The target was a putative transcriptional regulator from Acidilobales.

Target sequence: MSENIPTKEGIYERDKVLYVIGPKAIAKVSSALASDTRAKILSILQKGPADLEDLANLVNQSKANVSSQIRRLEEVDIVRSKYSPGQRGIKKIVELMVNKMVMVISPDKMQEAQEKDLI

Starting nanobody, numbered sequentially along its chain: QVQLVETGGGLVQPGGSLRLSCTASGFTVPALLEYWVRQAPGKGLEWLSGILADGSVISYARSVKGRFTISRDNAKNTLYLQMNSLQPDDTAVYFCVKLSGGPRPAELLKYWGQGTQVTVSS

All structures and binding outcomes described here were computed rather than measured.

Round 1 made the substitution Y35P in the binder's CDR1, where Tyr35 only grazed the target's Asp54. The predicted consequence was greatly weakened binding, and the starting design remained the running best. The variant could not be placed on the target with confidence. So slight a contact hardly explains the loss; proline may have disturbed the nanobody's backbone, or the tyrosine ring may have supported the binding surface.

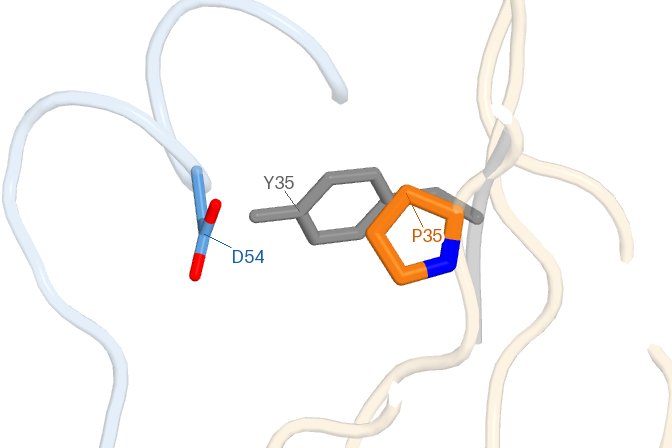
Y35P laid onto the earlier design's pose, with the old side chain gray, the new one orange and the target's Asp54 blue. These views use one predicted model apiece and draw its polar contacts as dashes; only those that persist from model to model count as bonds in the text.

Round 2 tried A106F in CDR3, where the small Ala106 rested against the target's Lys82. The computed verdict was a much improved binder, which became the running best. Phe106 lay across target residues Arg80, Ser81, Lys82, Ile93 and Glu95, and its backbone hydrogen-bonded to Ser84 and Glu95. The ring probably covered a strand surface that alanine could not reach. Even charged residues can offer such a surface, through the hydrocarbon stems of their side chains.

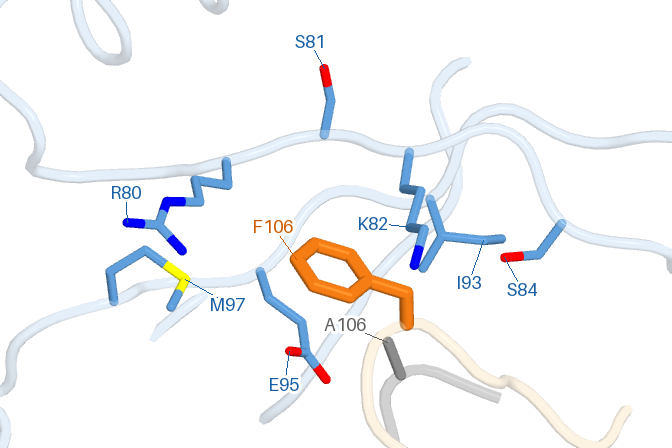
A106F with target residues Arg80, Ser81, Lys82, Ser84, Ile93 and Glu95.

Round 3 introduced L52V in CDR2, where Leu52 touched Ile44 on a target helix. The modelled complex was likely no different in strength from that of the running best, so leucine stayed. Val52 kept the Ile44 contact and also met the target's Lys47, suggesting that either aliphatic side chain could serve this hydrophobic spot.

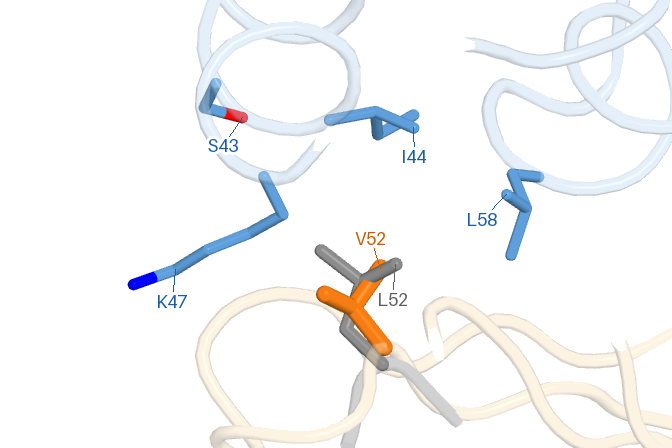
L52V with target residues Ser43, Ile44, Lys47 and Leu58.

Round 4 combined G101R and L108I in CDR3. Gly101 had scarcely reached the target's Pro49, while Leu108 sat against its Pro49, Ala50, Asp51 and Ile93. The predicted consequence was strengthened binding, and both substitutions were carried forward. Arg101 leaned on Pro49 and formed a salt bridge with the target's Glu95, while Ile108 touched Pro49, Asp51 and Ile93. The gain could have come from replacing a flexible glycine, from the fit of isoleucine, or from both; this round did not separate them.

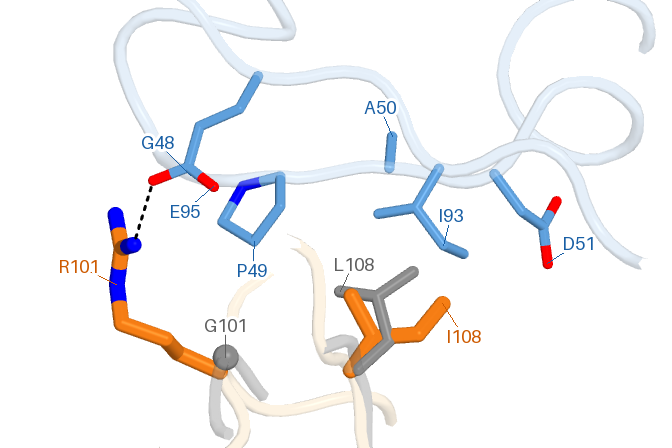
G101R and L108I with target residues Pro49, Ala50, Asp51, Ile93 and Glu95.

Round 5 applied L52V to the new running best, in which Leu52 still lay against the target's Ile44. The computed verdict was an equivalent binder, and the substitution was not kept. Val52 held on to Ile44, and the binder's Val57 picked up a contact with the target's Lys40, apparently of little value.

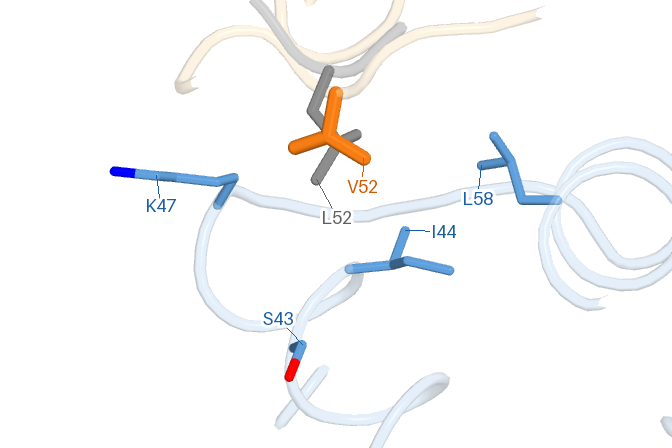
L52V beside the target's Ser43, Ile44, Lys47 and Leu58.

Round 6 made Y35D in CDR1, where Tyr35 by now rested against the target's Asp54. The complex was predicted to be far looser than with the running best, and tyrosine stayed. No reliable binding arrangement emerged. An aspartate might repel Asp54, but since uncharged proline also fared badly, the simpler inference is that this position needed the tyrosine's bulk or ring.

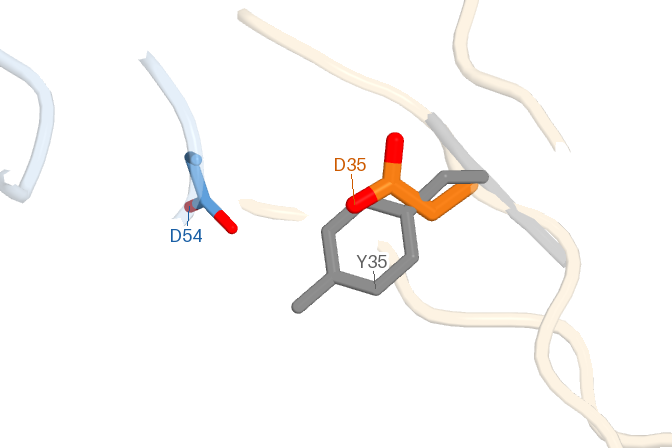
Y35D laid onto the earlier design's pose, beside the target's Asp54.

Round 7 tried L32Y in CDR1, where Leu32 touched Gly48 in a target loop. The predicted consequence was stronger binding, and this variant became the running best. Tyr32 spread over the target's Lys47, Gly48 and Pro49 and hydrogen-bonded to the Pro49 backbone. Elsewhere, binder residues Trp47, Leu52 and Arg101 gained contacts, while Leu33 and Ile108 parted from the target's Asp54 and Asp51, respectively. A flat ring with a polar tip plausibly suited a loop whose glycine left the backbone accessible.

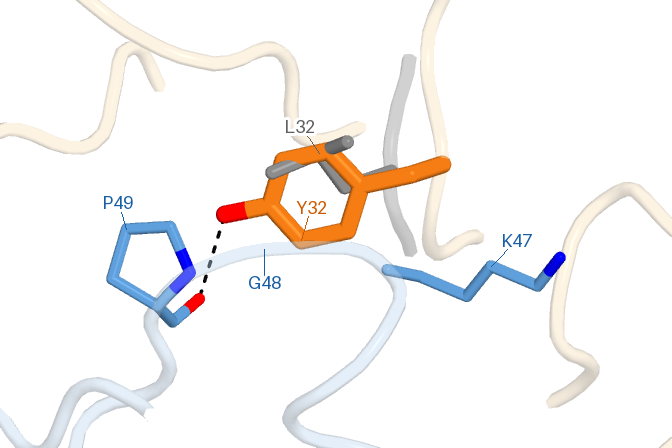
L32Y with target residues Lys47, Gly48 and Pro49.

Round 8 paired Y32I in CDR1 with I108M in CDR3. Tyr32 had covered the target from Lys47 to Pro49, and Ile108 had touched its Pro49, Ala50 and Ile93. The computed verdict was an impaired binder, and neither substitution was kept. Ile32 retained Lys47 and Gly48 but lost both the packing and the hydrogen bond at Pro49. Met108 exchanged the hydrophobic Ile93 for Asp51. Either loss could have contributed.

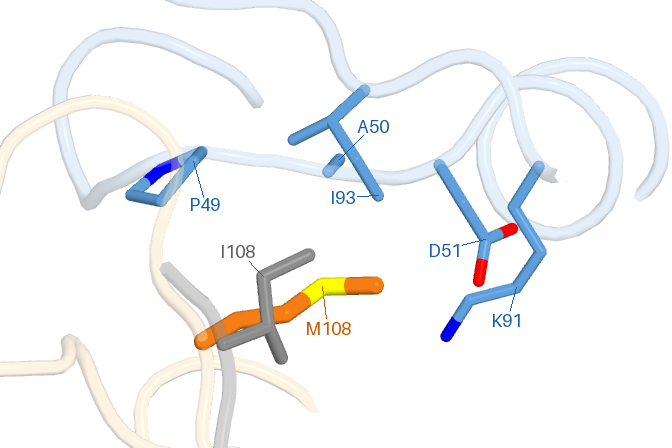
I108M with target residues Pro49, Ala50, Asp51, Lys91 and Ile93.

Round 9 combined Y32I with F106E, replacing both the ring on the target's Pro49 loop and the ring on its strands around Lys82 and Ile93. The modelled complex was likely far looser than with the running best, which stood unchanged. Ile32 only brushed the target's Lys47, and Glu106 touched just Lys82. The drop exceeded that of round 8, which shared Y32I, hinting that glutamate was a poor stand-in for phenylalanine near the target's Ile93 and acidic Glu95, although F106E was not tested alone.

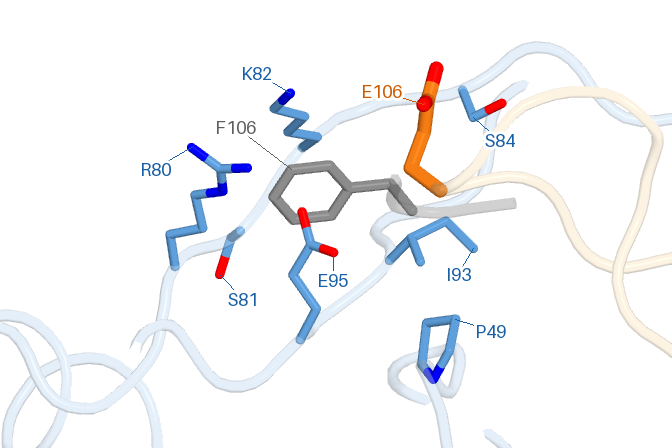
F106E with target residues Arg80, Ser81, Lys82, Ile93 and Glu95.

Round 10 made R101V in CDR3, where Arg101 lay against the target's Gly48 and Pro49 and paired with its Glu95. The predicted consequence was preserved binding, and the running best kept arginine. Val101 touched only Pro49. The salt bridge therefore seemed dispensable, perhaps because charges at a protein surface interact nearly as well with water as with each other.

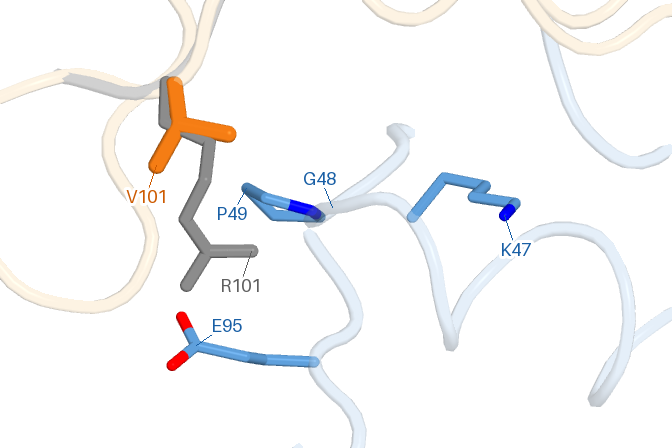
R101V with target residues Lys47, Gly48, Pro49 and Glu95.

Round 11 brought together G50P in CDR2 and I108V in CDR3. Gly50 had made marginal contact with the target's Leu58, and Ile108 had sat against its Pro49, Ala50 and Ile93. The computed verdict was a severely impaired binder, and both substitutions were dropped. Pro50 pressed on Leu58, while Val108 lost Ala50. Neighbouring contacts also shifted: the binder's Leu33 left Leu58, and its Leu52 left the target's Ile44 and Lys47. Proline may have distorted this part of the interface, but its effect cannot be separated from that of the shorter valine.

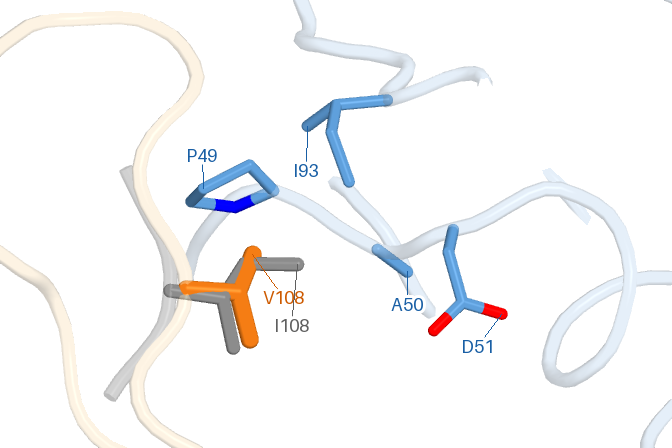
I108V with target residues Pro49, Ala50, Asp51 and Ile93.

Round 12 tried R101A, trimming the CDR3 arginine that reached the target's Gly48, Pro49 and Glu95. The complex was predicted to be about as tight as with the running best, which was retained. Ala101 hardly met Pro49, and the binder's Lys110 no longer sat near the like charge of the target's Lys91. Together with the valine result, this suggested that the arginine side chain added little.

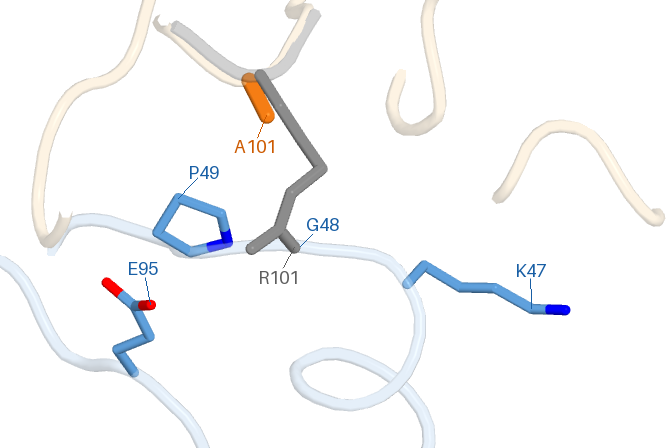
R101A with target residues Lys47, Gly48, Pro49 and Glu95.

Round 13 introduced L33R in CDR1, where Leu33 made a hydrophobic contact with Leu58 on a target helix. The predicted consequence was weakened binding, so leucine stayed. Arg33 formed a salt bridge with the target's Asp54, touched its Ala50 and hydrogen-bonded to its Pro49 backbone. However, neither this residue nor the binder's Trp47 still met Leu58. The new polar contacts probably failed to repay the lost packing and the cost of stripping water from a charge.

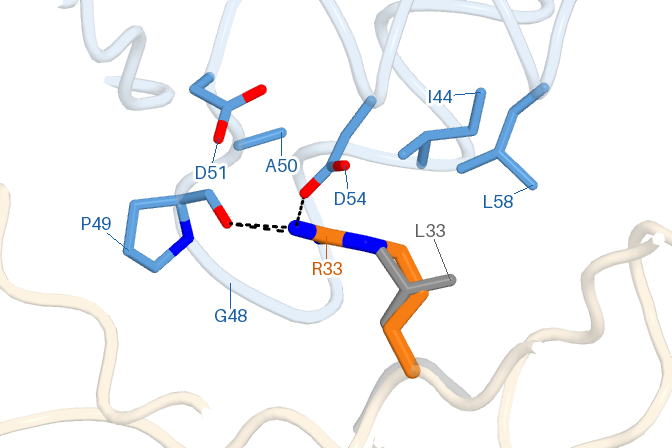
L33R with target residues Pro49, Ala50, Asp54 and Leu58.

Round 14 combined Y32G and R101G, removing the CDR1 and CDR3 side chains that both rested on the target's Gly48 and Pro49. The computed verdict was an impaired binder, and the running best stood. Gly32 merely skimmed the target's Lys47, as Gly101 did its Pro49. Because position 101 had tolerated smaller residues, the missing tyrosine was the likelier cause, though extra flexibility from either glycine may have mattered.

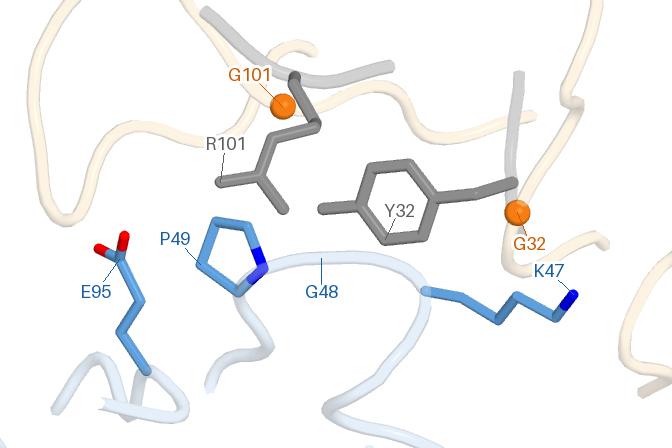
Y32G and R101G with target residues Lys47, Gly48, Pro49 and Glu95.

Round 15 made Y32K alone, replacing the CDR1 ring that covered the target's Lys47, Gly48 and Pro49 and bonded to the Pro49 backbone. The modelled complex was likely looser than with the running best, and tyrosine was kept. Lys32 hydrogen-bonded to the target backbone at Ile44, Gly48 and Pro49 and lay along Lys47 and Gly48, but no longer packed against Pro49. Leucine, isoleucine and glycine had also lacked that packing, suggesting that a ring against the proline mattered more than added hydrogen bonds.

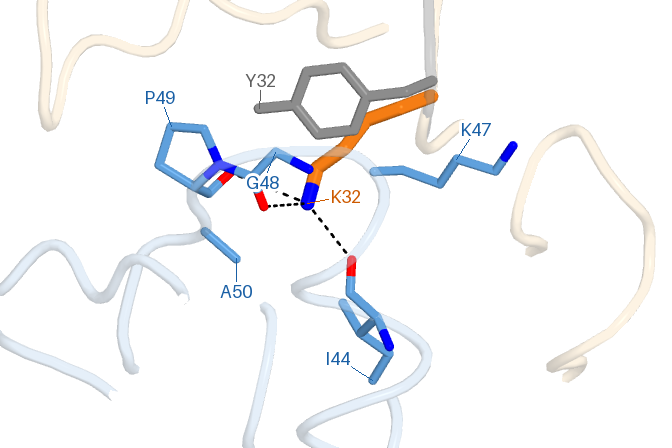
Y32K with target residues Ile44, Lys47, Gly48 and Pro49.

Round 16 returned to L52V in CDR2, with Leu52 now touching both Ile44 and Lys47 of the target. The predicted consequence was preserved binding, and leucine remained. Val52 kept only Ile44, the contact common to every comparison of these side chains and probably the one that counted.

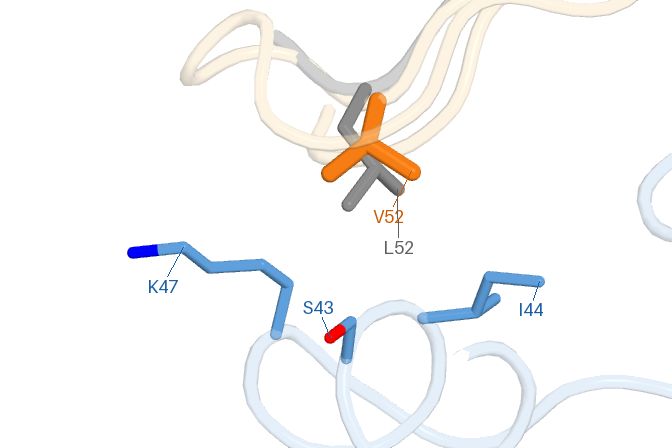
L52V with target residues Ser43, Ile44 and Lys47.

The best design overall was that of round 7, carrying L32Y, G101R, A106F and L108I. It was predicted to bind far better than the starting nanobody, and its interface was modelled with confidence.

Final sequence: QVQLVETGGGLVQPGGSLRLSCTASGFTVPAYLEYWVRQAPGKGLEWLSGILADGSVISYARSVKGRFTISRDNAKNTLYLQMNSLQPDDTAVYFCVKLSRGPRPFEILKYWGQGTQVTVSS

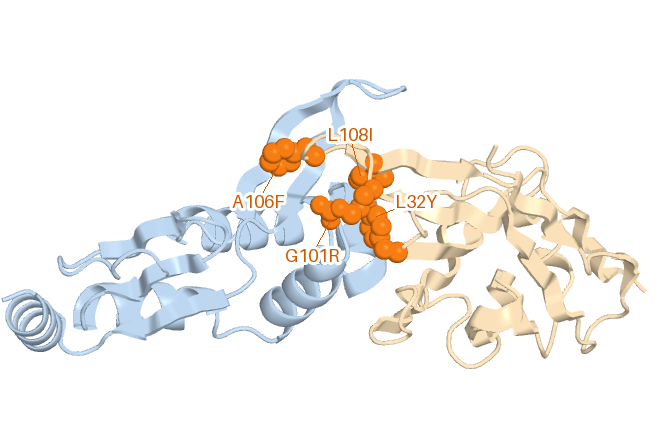
The whole final complex, with the target pale blue, the binder pale orange and the side chains that differ from the start as orange spheres.

Against this target, the predictions favored aromatic rings at key binder positions: Phe106 across the target's strands around Lys82 and Ile93, Tyr32 over its Pro49 loop, and Tyr35 packed against and hydrogen-bonded to its Asp54. They also favored the binder's Leu33 against the target's Leu58, and Ile108 between the target's Pro49 and Ile93, although position 108 was never varied alone. Binder position 52 accepted leucine or valine, and position 101 accepted arginine, valine or alanine. Other contacts went untested, including the salt bridges from the binder's Asp54 to the target's Lys47 and from the binder's Lys110 to the target's Asp51 and Asp54.

The predictions argued against the charged replacements tried at binder positions 32, 33, 35 and probably 106, and against proline at 35 and possibly 50. On the whole, they favored keeping broad nonpolar contact over trading it for extra salt bridges or hydrogen bonds.